# Substitutions in a minibinder against a prophage protein

Target, a prophage protein: MTTIGKVKIVEIEDGPFMTDGEIAKYLYKTEVLDEKGNIDKKSNAYLRAQGNIKKFADNTPDGFVIDVDGRLTHLIAFLAWSIWSKKYRGMSRAPKFIDYFTENKNTLTSIL

Starting minibinder: SSKKTEKEKMEKLQLVYGIVEDEKKEYEEEPEENKDEIKHAEEILKIISSAQTGEDAKKGAKKYNKKWAIGPPSDDFSAIMLNVIIRIAEN

Here is the predicted structure of the unmutated complex.
């Protein structure tokens, strides 16, 4: 279901799709918020989160990132990619991301 | 959103424990390069293993975040796992 507005959650298959701000708040909460509890889009923490989301969007199979009035990213896939990309950084024999995601999505969904 | 039972919270924390433990093993492949990441992982594992309730884990995670008074951990994985622990306890 798609909701029109500033912040959207799009539910497709096994996980919600979220804006950059929603992901930053959901996964990095303490690091990206100002004293009032609002997202500090100028913070180094937020800029790093957004950069990581963009890197995922640029390097992932179609279907995990969609454009509905801005970028919406699959929360579980992004979390899986964040772990996978660091775990196998520089390795020539890393498993394919889609195989890693498929194997781990239920566990990651369970903790979120 | 609905609140989870204490049993459900502790089960989720055990899943987080396993994820952090696996990542720590990977960091230990290059222990000098990953010294800070290993230290963060060890503290997170201790927070979970010493917790009898979700509230225990939440307090431990918040206390460790305050120990980083000059900012969050430099590695995104540790920062995310601490926030996941807090969210499990709050929901």
């Amino acid at each position: 279901m798609t909701t029109i507005g500033k912040v959207k959650i799009v539910e497709i298959e096994d996980g919600p799709f979220m804006t950059d701000g929603e992901i930053a708040k959901y996964l990095y909460k303490t690091e990206v918020l100002d004293e009032k509890g609002n997202i500090d889009k100028k913070s180094n923490a937020y800029l790093r989160a957004q950069g990581n989301i963009k890197k995922f969007a640029d390097n992932t199979p179609d279907g995990f990132v969609i454009d509905v009035d801005g970028r919406l990213t699959h929360l579980i896939a992004f979390l899986a990619w964040s772990i996978w990309s660091k775990k196998y950084r520089g390795m020539s024999r890393a498993p394919k991301f889609i195989d890693y995601f498929t194997e781990n999505k239920n566990t990651l969904t369970s903790i979120l | 959103s609905s609140k989870k039972t204490e049993k459900e919270k502790m089960e989720k924390l055990q899943l987080v424990y396993g994820i952090v433990e696996d990542e720590k093993k990977e960091y230990e492949e290059e222990p000098e390069e990953n010294k800070d990441e290993i230290k963060h992982a060890e503290e997170i594992l201790k927070i979970i293993s010493s917790a009898q309730t979700g509230e225990d884990a939440k307090k431990g995670a918040k206390k460790y975040n305050k120990k980083w008074a000059i900012g969050p951990p430099s590695d995104d994985f540790s920062a995310i796992m601490l926030n996941v622990i807090i969210r499990i306890a709050e929901n």

All structures here are predicted, and the binding outcomes are computed from them rather than measured.

## Trial 1: P73V and I88P

In the binder, loop residue Pro73 grazes target Arg48, and Ile88 in helix 4 grazes target Ile111. With both replaced, the modelled interaction gets weaker, so the starting design remains the baseline. The variant cannot be placed reliably on the target. Proline may disrupt helix 4, though either substitution could be responsible.

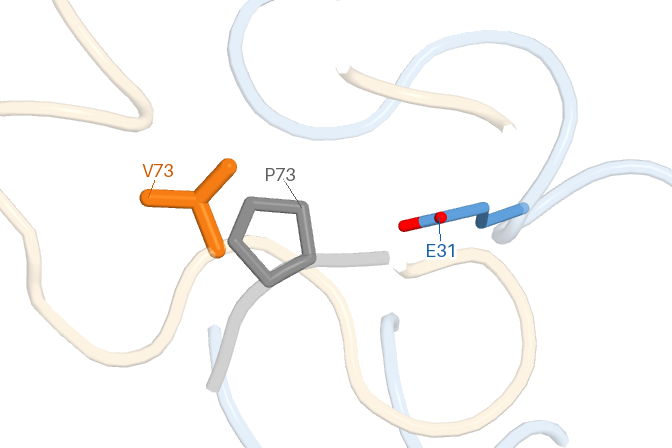
P73V near target Glu31, with the old side chain gray, the new one orange and target residues blue. Only one of the repeated predictions is pictured each time, with dashes for its possible hydrogen bonds; the text follows the consensus of the predictions, so the two can differ.

## Trial 2: I80F and I88M

On binder helix 4, Ile80 rests against target Leu27, Tyr28 and Leu79, while Ile88 just reaches target Ile111. The calculation disfavors the pair, and it is dropped. No dependable binding arrangement emerges. Phenylalanine may be too bulky here, but its effect is not isolated.

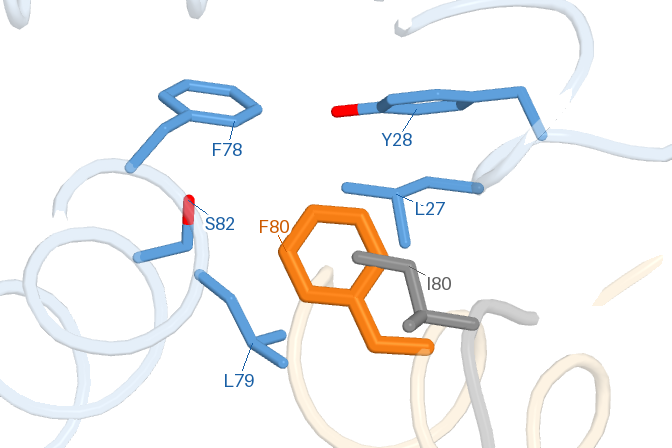
I80F among target Leu27, Tyr28, Phe78, Leu79 and Ser82.

## Trial 3: W68A and A79I

Binder Trp68 in helix 3 has no consistent target contact, and Ala79 in helix 4 only brushes target Leu27 and Glu31. The modelled interaction gets stronger, and both substitutions enter the baseline. Ile79 packs against target Tyr28, while Ala68 finds no partner. Added hydrophobic contact is a plausible reason, although removing the tryptophan may also contribute.

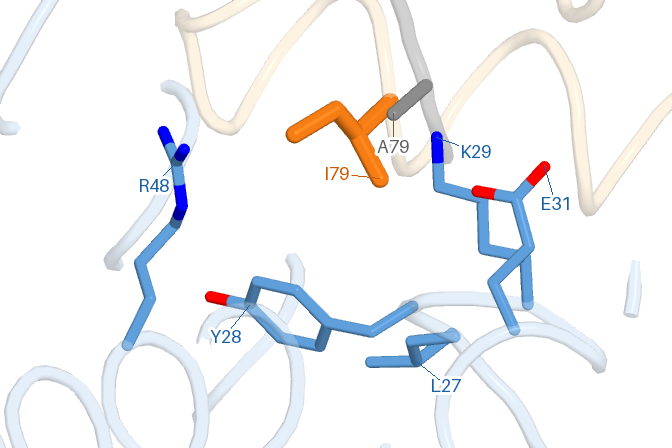
A79I with target Leu27, Tyr28, Lys29, Glu31 and Arg48.

## Trial 4: E26V

Glu26 in binder helix 1 lies against target Lys87. Valine is favored by the calculation and carried forward. It keeps that contact and adds target Met91, while binder Glu29 gains a salt bridge to target Arg93. A nonpolar side chain probably better suits methionine and the hydrocarbon stem of lysine.

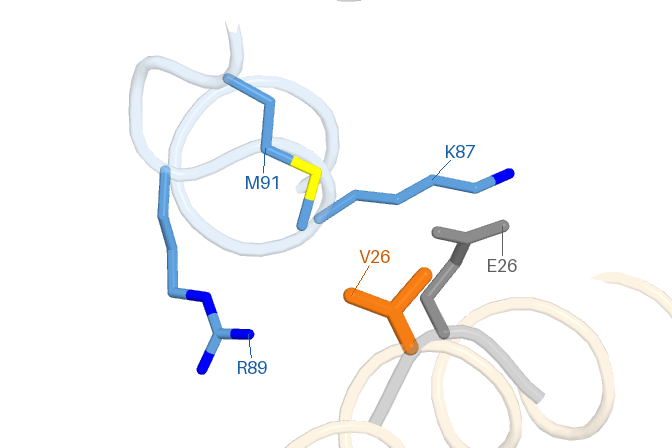
E26V beside target Lys87, Arg89 and Met91.

## Trial 5: D22N and E37Q

Binder Asp22 in helix 1 lightly touches target Lys87, and Glu37 in helix 2 forms a salt bridge with target Lys86. Turning both acids into amides weakens the modelled interaction, so the baseline stands. Neither amide holds a steady contact, and the bridge from binder Glu29 to target Arg93 disappears. Losing negative charge beside this basic patch is the likely cost.

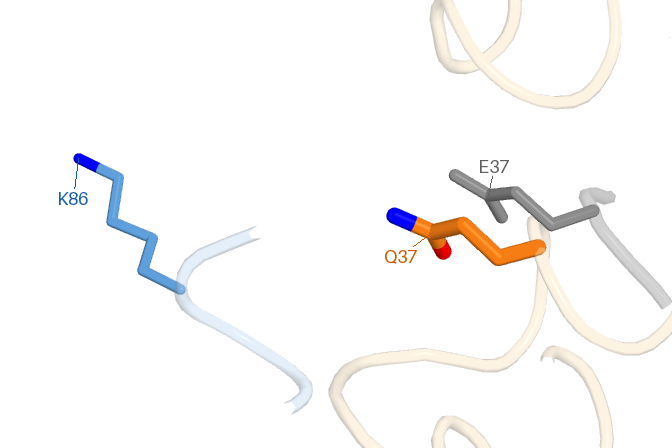
E37Q with target Lys86.

## Trial 6: S1M

Ser1, at the binder's amino terminus, makes no lasting contact with the target. Methionine is disfavored by the calculation and set aside. It has no partner either. Elsewhere, binder Glu33 gains a salt bridge to target Arg89, while binder Leu15 loses target Thr107 and the backbone of binder Ser74 loses its hydrogen bond to target Arg48. Nothing local explains the result.

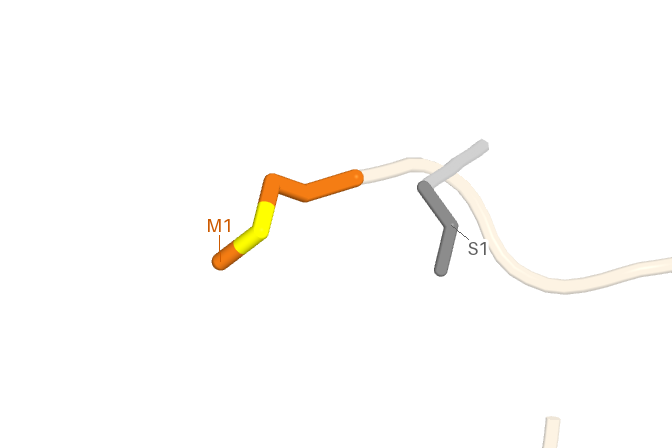
S1M, with no target residue near enough to draw.

## Trial 7: V84L

Val84 in binder helix 4 sits against target Ile111. Leucine strengthens the modelled interaction and joins the baseline. It spans target Leu79 and Ile111. Binder Ile19 and Met81 also settle against target Ile83, and binder Arg87 gains a hydrogen bond to target Tyr26. The longer side chain appears to fill this hydrophobic patch more completely.

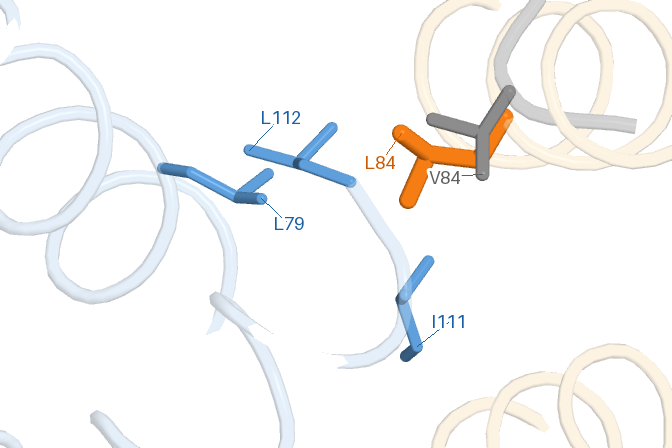
V84L among target Leu79, Ile111 and Leu112.

## Trial 8: V26E

Binder Val26 touches target Lys87 and Met91. With glutamate restored, the modelled interaction gets much weaker, so valine stays. Glu26 retains only target Lys87, and binder Glu29 loses its bridge to target Arg93, although binder Glu23 picks up target Lys86. This mirrors trial 4 and supports a nonpolar preference at position 26.

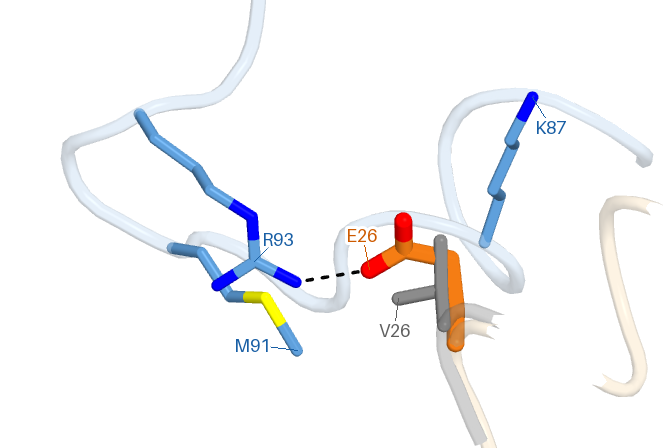
V26E beside target Lys87, Met91 and Arg93.

## Trial 9: N83M

Asn83 in binder helix 4 hydrogen bonds to the backbone of target Leu27 and lies against that residue and target Lys29. The calculation strongly disfavors methionine, which is not kept. The binder's placement becomes uncertain. Methionine cannot reproduce the amide's hydrogen bonding, which may anchor the helix.

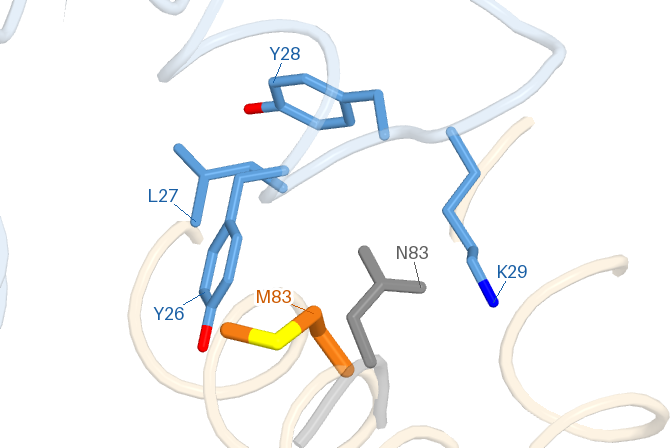
N83M with target Tyr26, Leu27, Tyr28 and Lys29.

## Trial 10: K12L

Lys12 in binder helix 1 donates a hydrogen bond to the backbone of target Ser110 and contacts target Ile111. The modelled interaction is far weaker with leucine, and lysine remains. Leu12 merely rests against target Ser110. Binder Glu29 and Glu37 lose their bridges to target Arg93 and Lys86, while binder Asp22 pairs with target Lys87 and binder Glu23 meets target Lys86. Losing the polar tip may let the helix shift.

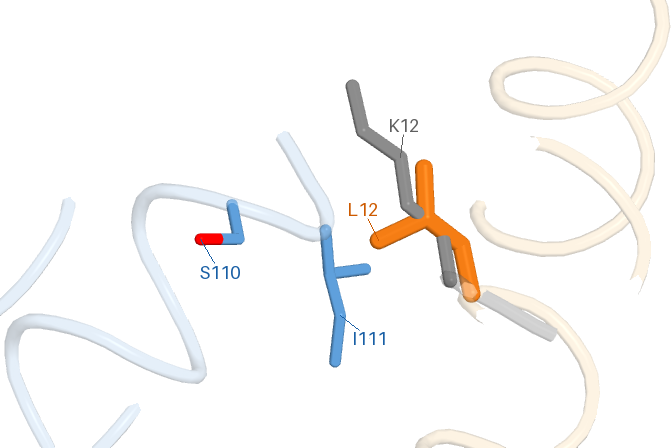
K12L next to target Ser110 and Ile111.

## Trial 11: E29W and I88W

Glu29 in binder helix 1 forms a salt bridge with target Arg93, and binder Ile88 now packs against target Ile111. The paired tryptophans are heavily disfavored by the calculation and discarded. Trp29 lies on target Met91 and Arg93. Trp88 contacts target Ile111 and Leu112, hydrogen bonding to the former's backbone. However, binder Leu15 loses target Thr107, and binder Ile19 and Met81 lose target Ile83. Either ring might prop the surfaces apart, and the lost charge may also matter.

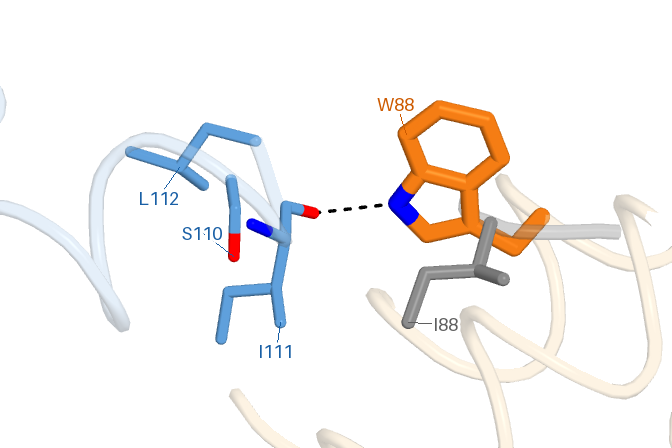
I88W beside target Ser110, Ile111 and Leu112.

## Trial 12: E37Q

In the current baseline, binder Glu37 forms salt bridges with target Lys86 and Arg89. Glutamine makes the modelled interaction much weaker, so the acid is retained. Gln37 only skims target Arg89, and target Lys86 trades its contact with binder Tyr27 for one with binder Asp76. Since glutamine and glutamate are similar in size, charge is probably what matters.

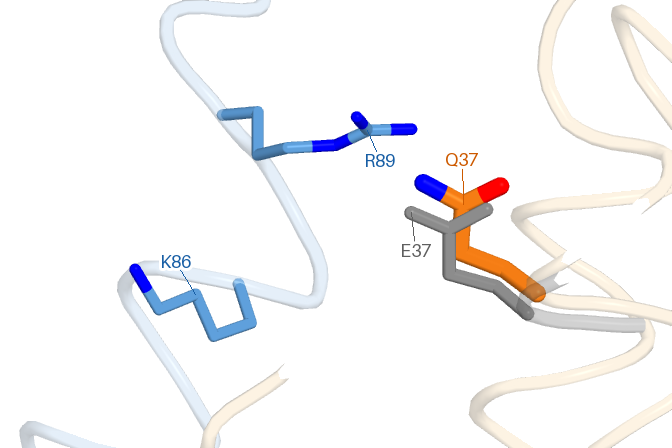
E37Q with target Lys86 and Arg89.

## Trial 13: E23D and L84F

Glu23 in binder helix 1 touches target Lys87 and hydrogen bonds to its backbone, while binder Leu84 contacts target Leu79 and Ile111. The calculation disfavors this combination, leaving the baseline unchanged. Asp23 exchanges the backbone bond for a salt bridge to the same lysine. Phe84 additionally reaches target Leu27 and Leu112, but binder Ile19 leaves target Ile83. The ring may be too large or the acid too short; the trial cannot separate them.

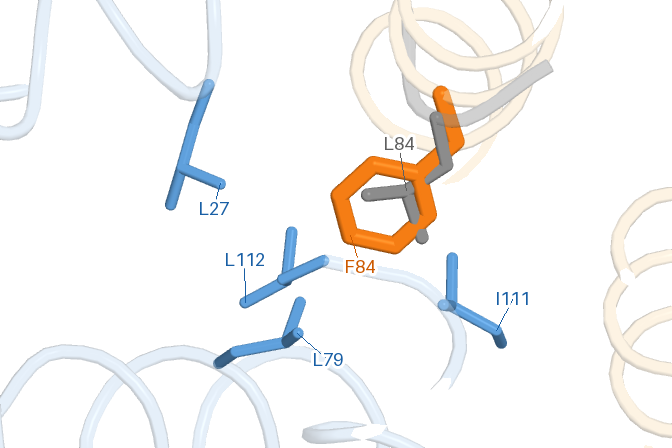
L84F among target Leu27, Leu79, Ile111 and Leu112.

## Trial 14: R87N

Arg87 in binder helix 4 lies against target Tyr26 and hydrogen bonds to it. With asparagine, the modelled interaction gets stronger, giving a new baseline. Asn87 hydrogen bonds to target Lys29 and the backbone of target Tyr26. Binder Asn83 gains a bond to the backbone of target Lys29, and binder Asn65 gains one to target Glu31. A short, neutral amide probably suits the neighboring lysine better than another positive charge does.

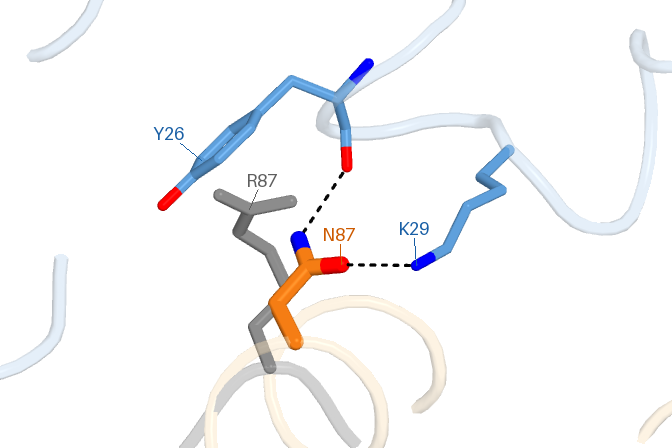
R87N with target Tyr26 and Lys29.

## Trial 15: I70K

Ile70 in binder helix 3 has no regular partner on the target. The modelled interaction is essentially unchanged, and isoleucine stays. Lys70 has no partner either, which likely explains the indifference, although binder Asn65 loses its bond to target Glu31.

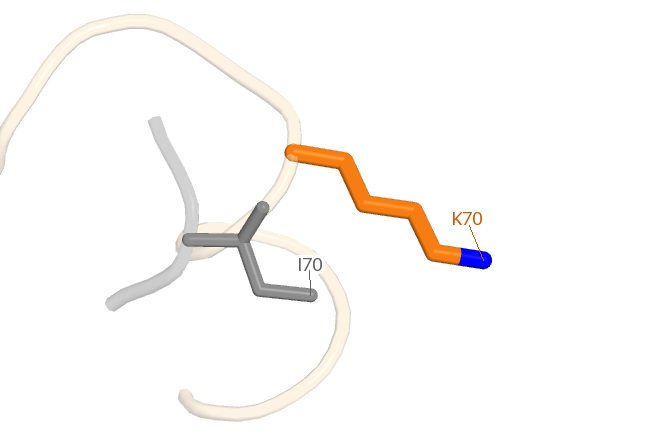
I70K, with the old binder overlaid on the new pose and no target residue within drawing range.

## Trial 16: E23V and I86L

Binder Glu23 still contacts target Lys87 and bonds to its backbone, while Ile86 in binder helix 4 grazes target Lys29 and Thr30. The calculation shows no clear preference, so neither substitution is adopted. Val23 rests against target Lys86 and Lys87, and Leu86 against target Lys29. Among other shifts, binder Val26 loses target Met91 and binder Glu29 loses target Arg93. New packing may roughly offset these losses.

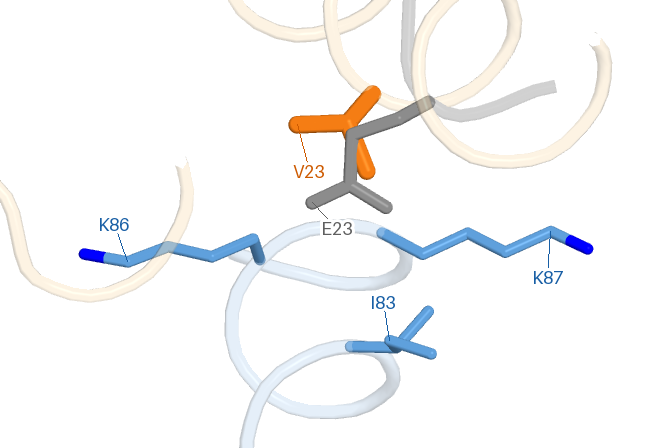
E23V near target Ile83, Lys86 and Lys87.

## The design with E26V, W68A, A79I, V84L and R87N

The best design overall comes from trial 14, and its modelled interaction is far stronger than the starting design's.

Final sequence: SSKKTEKEKMEKLQLVYGIVEDEKKVYEEEPEENKDEIKHAEEILKIISSAQTGEDAKKGAKKYNKKAAIGPPSDDFSIIMLNLIINIAEN

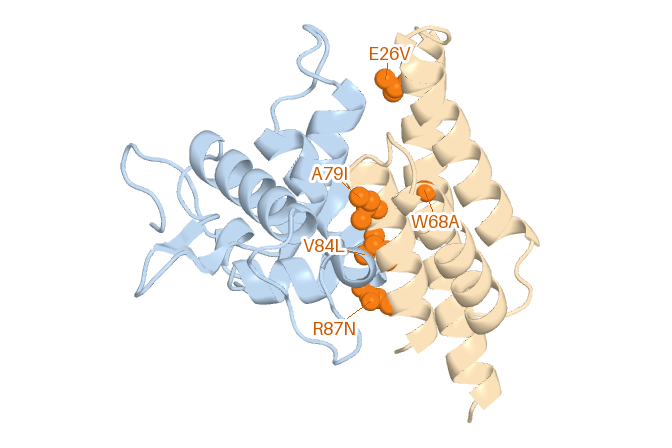
The final complex, with the target pale blue, the binder pale orange and side chains that differ from the start as orange spheres.

## What this target wants from a binder

The predictions favor medium-sized hydrophobic side chains along binder helices 1 and 4. Binder Ile80 covers target Leu27 and Tyr28; binder Leu15, Val16 and Leu84 gather around target Ile111; and binder Ile19, Phe77 and Met81 meet target Ile83. At binder position 26, valine is preferred to glutamate. Binder Ile79 is favored together with Ala68.

Around this packing, the calculation favors specific polar partners: binder Asn83 and Asn87 for the target backbone between Tyr26 and Thr30, lysine at binder position 12, and an acid at position 37 facing target Lys86. Binder Glu29, Asp75 and Glu90 add salt bridges to target Arg93, Lys86 and Lys29, respectively.

The predictions argue against neutralizing binder Glu37 or making Lys12 or Asn83 hydrophobic. They also caution against proline in helix 4 and large aromatic rings at binder positions 29, 80, 84 and 88, although these appear only in paired substitutions.